# Shaping a minibinder against an IPExxxVDY family protein

An arginine on one of the target's helices offers a binder both a positive charge and a long flank to lean on. Beside it lie a strand carrying leucine and tyrosine, and a loop with exposed backbone. The target is an IPExxxVDY family protein from Bacteroidota, possibly a single domain of it, and the binder has 86 residues. All structures and binding effects here are computed, not measured.

Target: MAAKKNVIKVDPFDDLIVICISSTGKDYALAWHINDKLGLELSRRDDLLKADTFGDLSFSFYYFDEGENQNIFNLIANNSEGNLLLSLPLRTDYFLIIRNRINEARLTQILNTLRSIPQVQLAYQLDLSKHKQVDVMLEEVEFHELSTLKKQQKRQHKN

Starting binder: QSLLEFMPDPGDAENPEDLLEDLEEAEEALEETLAQRGEDGENAEFLRENLEAVRAFKEAVESALEQYGPNSPEYKEALRLREKYQ

Computed backbone of the complex, before any changes:
């Protein structure tokens, strides 16, 4: 094996962060508090669907794009009537996904702000290299996002 | 209100090293969240109880692995410490 050119493989998720949130209360209440305290405009989009033996499981999905090459945010419920989107060692009720490479100071501010919300019991950045099953969820989220954008573009072009 | 909400389950870990990594992740998450909330947060007592439980379990597992190894009765007994927090 004389390949001096083992190309460094690009991690498809090297520019995004997953924050795991344990929280009481409803998805819309958490989204409201996040919007209020972080100055975001998370809005409900079509639910993320996961196939199951007895039909699709439906998980609440929120989206906000800051524009101008800043960050994109998704808030996603991990529980649908007792069924999990992703099983992790620590109880996780929501994921906050942040895309487009966020600086460390802002990430720290976001984590601290989430931890100040009374309904939030725990919030931490997930180590993606340790939890490989997360990649499947992230691919599903990316596909869902693209489908949502196509629907939005269609509605705008119809008139 | 179980103290097992933030306590990794040995059954979910592939091996003892993975269990220790899960316990370290839990400890760090609890420590960071508790530090932000301070002593007077509404969930502070709950977080402190969970953190104490995670630390005790991690220490028992780590000590048993170090001294006796993963196939020892001592390691199996250390894994049973988790049952005390149900």
């Amino acid at each position: 094996m004389a390949a001096k050119k083992n190309v460094i493989k690009v991690d498809p998720f090297d520019d995004l962060i997953v924050i795991c949130i344990s929280s009481t209360g409803k998805d819309y209440a958490l989204a409201w508090h996040i919007n209020d305290k972080l100055g975001l405009e998370l809005s409900r989009r079509d639910d993320l669907l996961k196939a199951d033996t007895f039909g699709d499981l439906s998980f609440s999905f929120y989206y906000f794009d800051e524009g101008e090459n800043q960050n994109i945010f998704n808030l996603i419920a991990n529980n649908s009537e007792g069924n999990l989107l992703l099983s992790l060692p620590l109880r996780t009720d929501y994921f906050l996904i942040i895309r487009n490479r966020i600086n460390e100071a802002r990430l720290t501010q976001i984590l601290n702000t989430l931890r100040s919300i009374p309904q939030v019991q725990l919030a931490y950045q997930l180590d993606l290299s340790k939890h490989k099953q997360v990649d499947v969820m992230l691919e599903e989220v990316e596909f869902h996002e693209l489908s949502t954008l196509k629907k939005q573009q269609k509605r705008q072009h119809k008139n | 209100q179980s103290l097992l909400e933030f306590m990794p389950d040995p059954g979910d870990a592939e091996n003892p090293e993975d269990l220790l990594e899960d316990l370290e992740e839990a400890e760090e998450a609890l420590e960071e969240t508790l530090a932000q909330r301070g002593e007077d947060g509404e969930n502070a007592e709950f977080l402190r109880e969970n953190l104490e439980a995670v630390r005790a379990f991690k220490e028992a597992v780590e000590s048993a692995l170090e001294q006796y190894g993963p196939n020892s009765p001592e390691y199996k007994e250390a894994l049973r410490l988790r049952e005390k927090y149900q």

The binder's first helix runs between that arginine, Arg115, and the target's Lys130, while its N-terminal loop reaches the target's Pro89 and Arg91. Each variant is compared with the parent, the best design so far. Changed residues always belong to the binder.

1. What does Leu47Ile do? Leu47, in the second helix, only grazes the target's Gln121. The variant is predicted to bind worse. Isoleucine grazes the same residue, so the contacts explain little; its branch near the backbone may suit the helix less well.

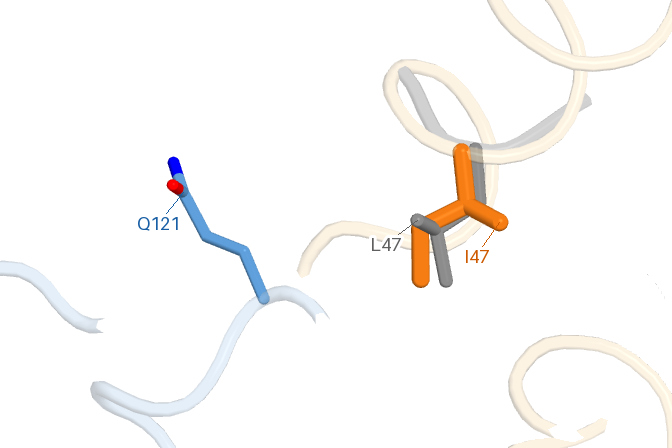
Leu47Ile beside the target's Gln121, with the old side chain gray, the new one orange and target residues blue. In every panel, a dashed line is a polar contact in that particular model; the text counts only contacts that most of the models share.

2. How do Asp22Leu, Glu32Tyr, Glu42Thr and Phe46His fare together? Asp22 forms a salt bridge with the target's Lys130 and touches Pro89, and Glu32 pairs with Arg115. Glu42 has no stable partner, and Phe46 brushes Gln121. Predicted binding is far worse, and no reliable placement emerges. Removing acids at both ends of the helix is a plausible cause, though no change is isolated.

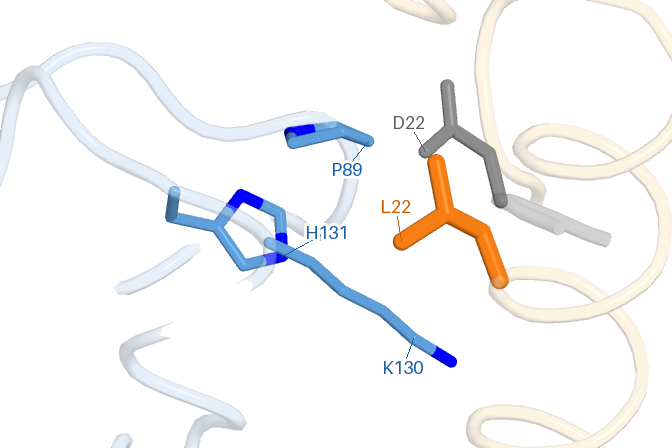
Asp22Leu with the target's Pro89, Lys130 and His131.

3. What about Glu5Asp, Phe6Glu, Ala26Gln and Ala29Met? Glu5 pairs with the target's Arg91, Phe6 rests on Ser22 and Leu122, and the alanines meet Leu90 and Tyr124, respectively. This variant is predicted to bind far worse, with its position uncertain. A charge on a greasy patch, or larger side chains where alanines fit, could be responsible.

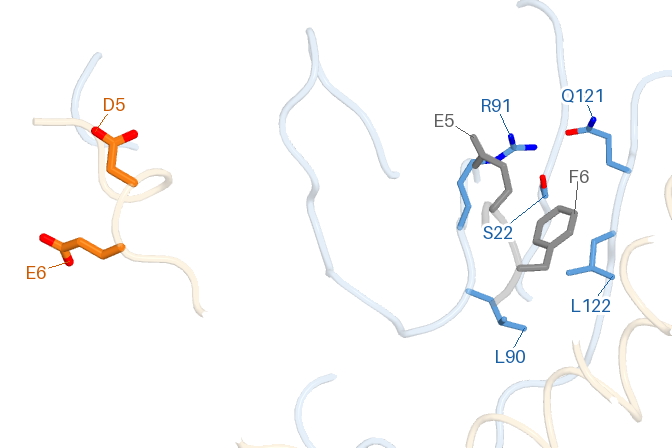
Glu5Asp and Phe6Glu overlaid on the parent's pose, near the target's Ser22, Leu90, Arg91 and Leu122.

4. Does Phe46Tyr make a difference? Phe46 only skims the target's Gln121. Predicted binding stays about the same, so the parent is kept. Tyrosine is just as peripheral, and its hydroxyl apparently finds no partner.

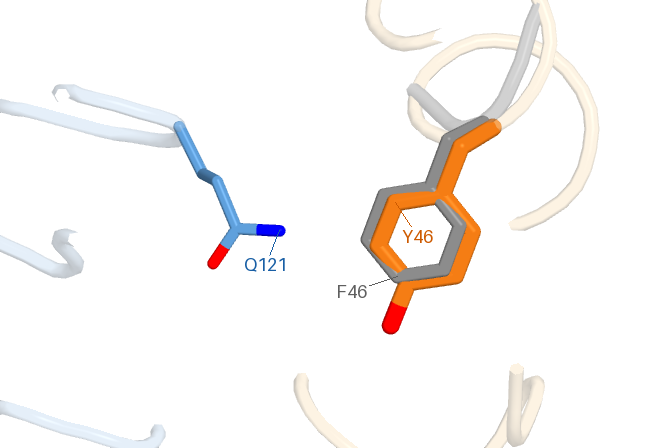
Phe46Tyr beside the target's Gln121.

5. What follows from Thr33His? Thr33 lies against the target's Arg115 and Leu122, hydrogen bonding to Arg115 and the backbone of Ala123. The variant is predicted to bind better and becomes the parent. Histidine gives up the Arg115 hydrogen bond but keeps the other contacts, and its polar ring may fill the space more fully. The binder's Arg37 trades a bond to Val120 for contact with Arg115 and Ser116, and its Asn43 bonds to the backbone of Gln121.

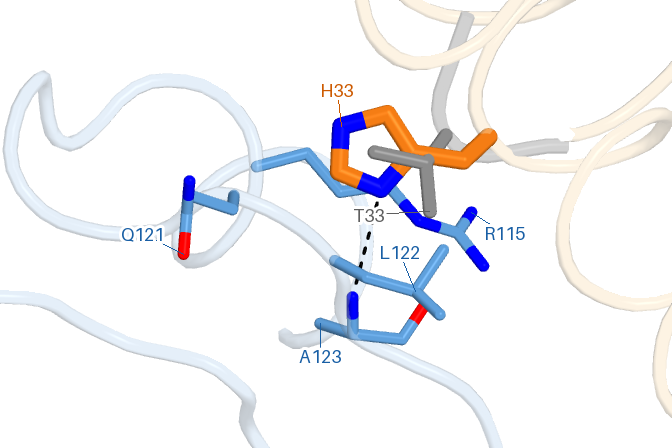
Thr33His among the target's Arg115, Leu122 and Ala123.

6. How does Gln36Glu play out? Gln36 hydrogen bonds to the target's Asn112 and Arg115. The prediction is for far worse binding, without a dependable pose. An acid near arginine looks attractive, but glutamate cannot donate hydrogen bonds and would add negative charge one turn from the binder's Glu32, which may be costly.

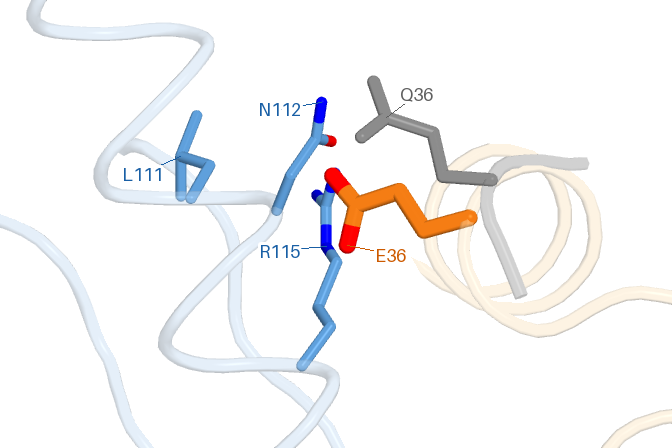
Gln36Glu overlaid on the parent's pose, near the target's Asn112 and Arg115.

7. What happens with Glu32Trp and His33Tyr? Glu32 makes a salt bridge with the target's Arg115, while His33 touches Arg115 and Leu122 and bonds to Ala123. The pair is predicted to bind far worse and finds no clear placement. The missing acid, crowding by the larger rings, or both may account for it.

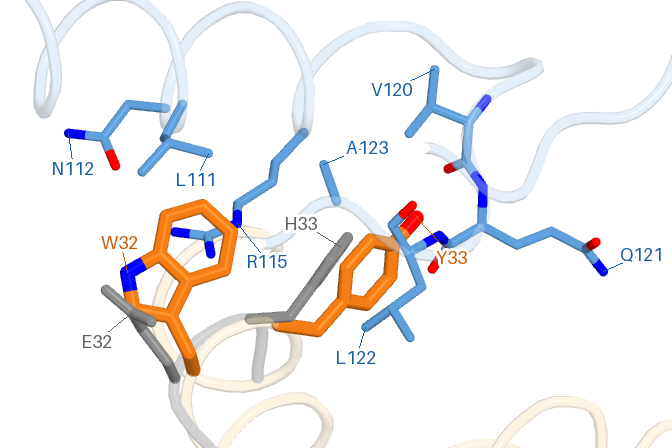
His33Tyr and Glu32Trp overlaid on the parent's pose, around the target's Arg115, Leu122 and Ala123.

8. Where do Glu5Asp, Pro8Phe, Leu19Tyr and Glu21Asp lead? Glu5 pairs with the target's Arg91, Pro8 rests on Pro89, Leu19 has no lasting contact, and Glu21 grazes Lys130. Better binding is predicted, and all four changes are carried forward. The pose shifts: Asp5 lacks the salt bridge but bonds backbone to backbone with Pro89. The binder's Leu3 does likewise with Arg91 and replaces Phe6 against Leu122. Phe8 and Tyr19 make no steady contact, and Asp21 stays marginal. The rearranged loop may explain the gain, but no single change can be credited.

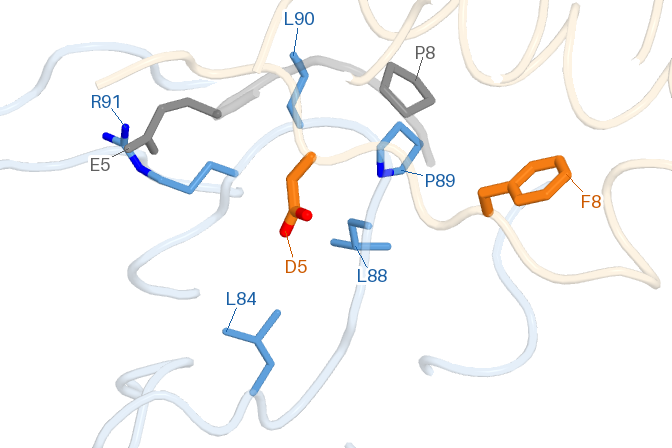
Glu5Asp and Pro8Phe near the target's Leu88, Pro89 and Arg91, with the old binder overlaid on the new pose.

9. Does Glu42Ser matter? Glu42 now leans on the target's Pro118. Predicted binding is essentially unchanged, and the parent stays. Serine hardly reaches the proline, suggesting that this contact contributes little.

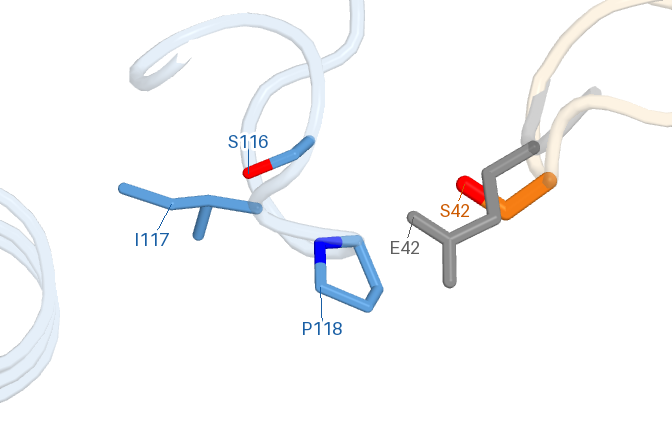
Glu42Ser beside the target's Pro118.

10. What comes of Glu25His, His33Tyr, Gln36Ser and Glu42Tyr? Glu25 hydrogen bonds to the target's His131 and the backbone of Asp127, and His33 to Ala123. Gln36 touches Asn112, and Glu42 touches Pro118. The combination is predicted to bind far worse. His25 reaches Tyr124 but loses the His131 bond, Tyr33 loses the Ala123 bond, Ser36 only brushes Arg115, and Tyr42 still meets Pro118. The lost hydrogen bonds may outweigh any added surface.

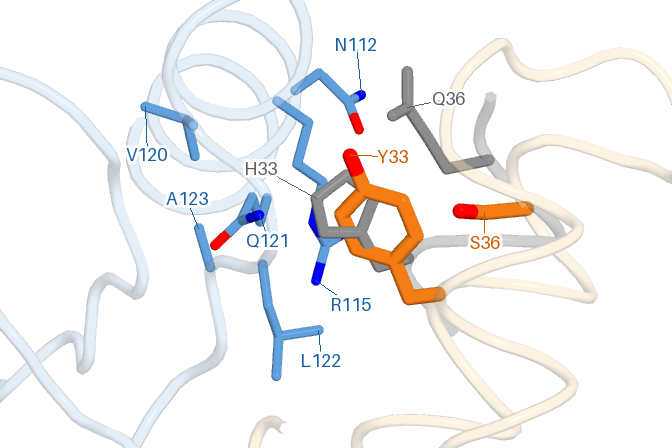
His33Tyr and Gln36Ser near the target's Asn112, Arg115, Leu122 and Ala123.

11. And Asp12Glu with Gln36Ser? Asp12 has no regular target partner, while Gln36 lies against the target's Asn112. The variant is predicted to bind about as well as the parent, which is retained. Glu12 remains unengaged, and Ser36 hydrogen bonds to Arg115. Position 36 seems to accept a small, neutral polar residue, making serine an unlikely sole cause of the previous result.

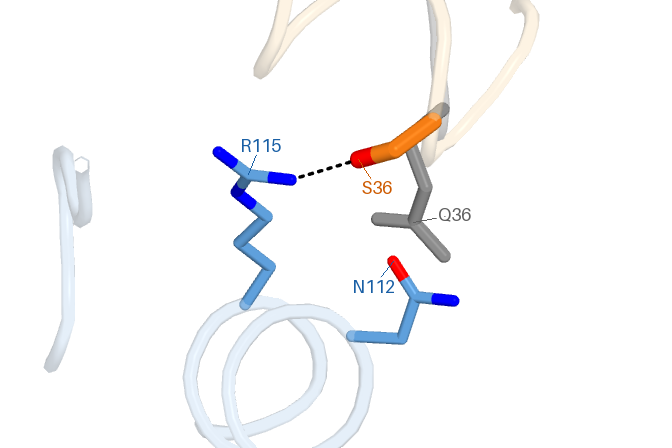
Gln36Ser with the target's Asn112 and Arg115.

12. How do Ala26Leu and Arg37Leu behave? Ala26 meets the target's Leu90, while Arg37 lies along Arg115 and Ser116 and bonds to the backbone of Arg115. Predicted binding gets worse. Leu26 still touches Leu90, but Leu37 scarcely reaches Arg115, and the binder's Leu3 and Asp5 lose their backbone bonds. Either extra bulk at 26 or the loss of a long donor at 37 could be the reason.

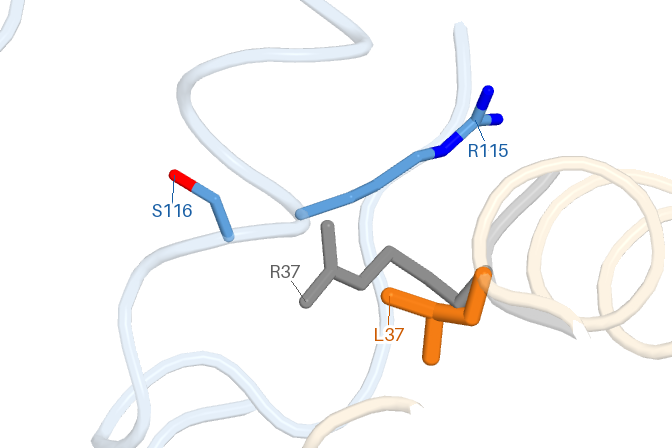
Arg37Leu beside the target's Arg115 and Ser116.

13. What is the effect of His33Phe and Arg37Gln? Both original residues touch the target's Arg115 and bond to its backbone atoms or those nearby, His33 at Ala123 and Arg37 at Arg115 itself. Far worse binding is predicted, with no trustworthy pose. Phenylalanine's ring cannot make histidine's hydrogen bond, and glutamine is shorter than arginine, so both contacts may suffer.

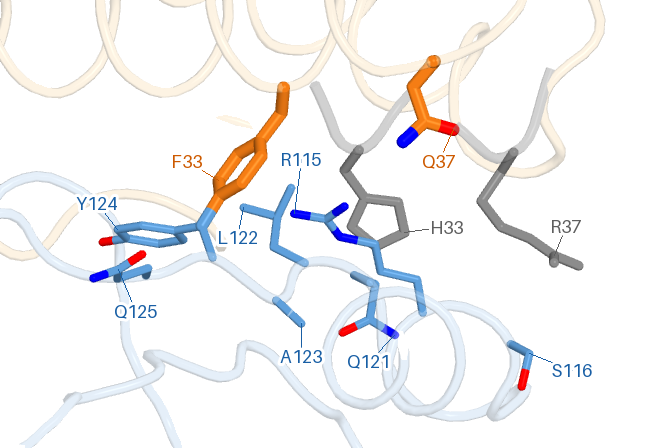
His33Phe and Arg37Gln near the target's Arg115, Ser116, Leu122 and Ala123.

14. What do Leu3Phe and Met7Ser bring? Leu3 bonds to the backbone of the target's Arg91 and rests on Arg91 and Leu122; Met7 skims Ser87. This pair is predicted to bind worse. Ser7 gains hydrogen bonds to the backbone of Leu88 and Pro89, but Phe3 keeps only a glancing contact with Arg91. The new bonds perhaps fail to repay the loss of leucine's grip.

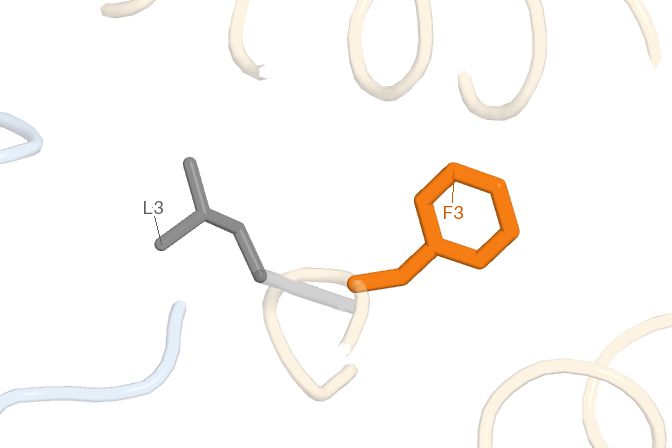
Leu3Phe, with the old binder overlaid on the new pose and no target residue close enough to draw.

15. How do Met7Arg and Asp22Gln turn out? Met7 brushes the target's Ser87, and Asp22 rests against Pro89. The variant is predicted to bind better, and both changes are kept. Arg7 reaches Leu84, while Gln22 retains Pro89 and hydrogen bonds to His131 and the backbone of Lys130. The binder's Phe8 also settles against Ser87. Glutamine's longer reach and donor group plausibly help, though its share cannot be separated from arginine's.

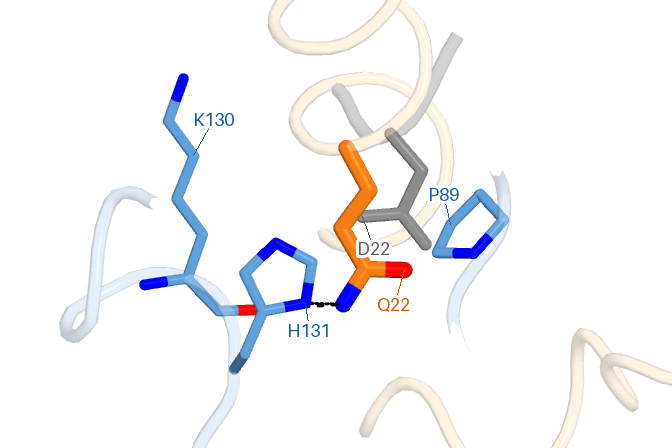
Asp22Gln with the target's Pro89, Lys130 and His131.

That variant is the best overall, predicted to bind far better than the start, with a confidently modelled interface. It carries Glu5Asp, Met7Arg, Pro8Phe, Leu19Tyr, Glu21Asp, Asp22Gln and Thr33His.

Final binder: QSLLDFRFDPGDAENPEDYLDQLEEAEEALEEHLAQRGEDGENAEFLRENLEAVRAFKEAVESALEQYGPNSPEYKEALRLREKYQ

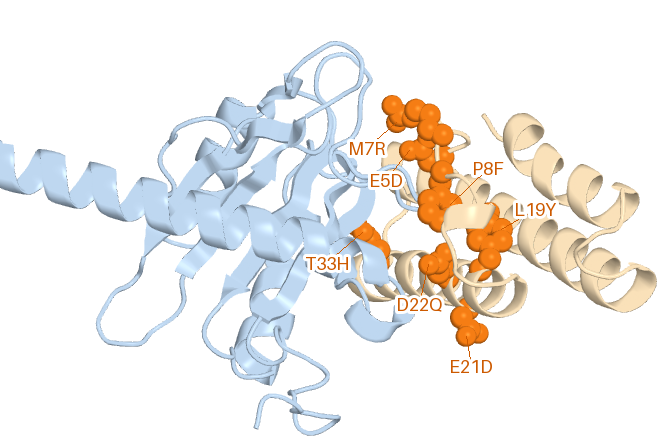
The final complex, with the target pale blue, the binder pale orange and side chains that differ from the start as orange spheres.

Around the target's Arg115, the predictions favor a binder with an acid at 32, a neutral polar residue at 36 and arginine at 37. Histidine at 33, which touches Leu122 and bonds to Ala123, is the only change shown to help by itself. Near the target's Lys130 and His131, they favor hydrogen bonding from the binder's Gln22 and Glu25. Alanines at 26 and 29 suit the target's Leu90 and Tyr124, while binder leucines at 3, 30 and 47 cover Leu122. The binder's Leu3 and Asp5 pair with the target's loop through backbone bonds, whereas positions 42 and 46 seem to have some freedom.

The clearest things to avoid are glutamate at 36 and isoleucine at 47. Tyrosine or phenylalanine at 33, aromatics at 3 or 32, larger residues at 26 or 29, and shorter ones at 37 also accompany worse predicted binding, though only in combination with other changes.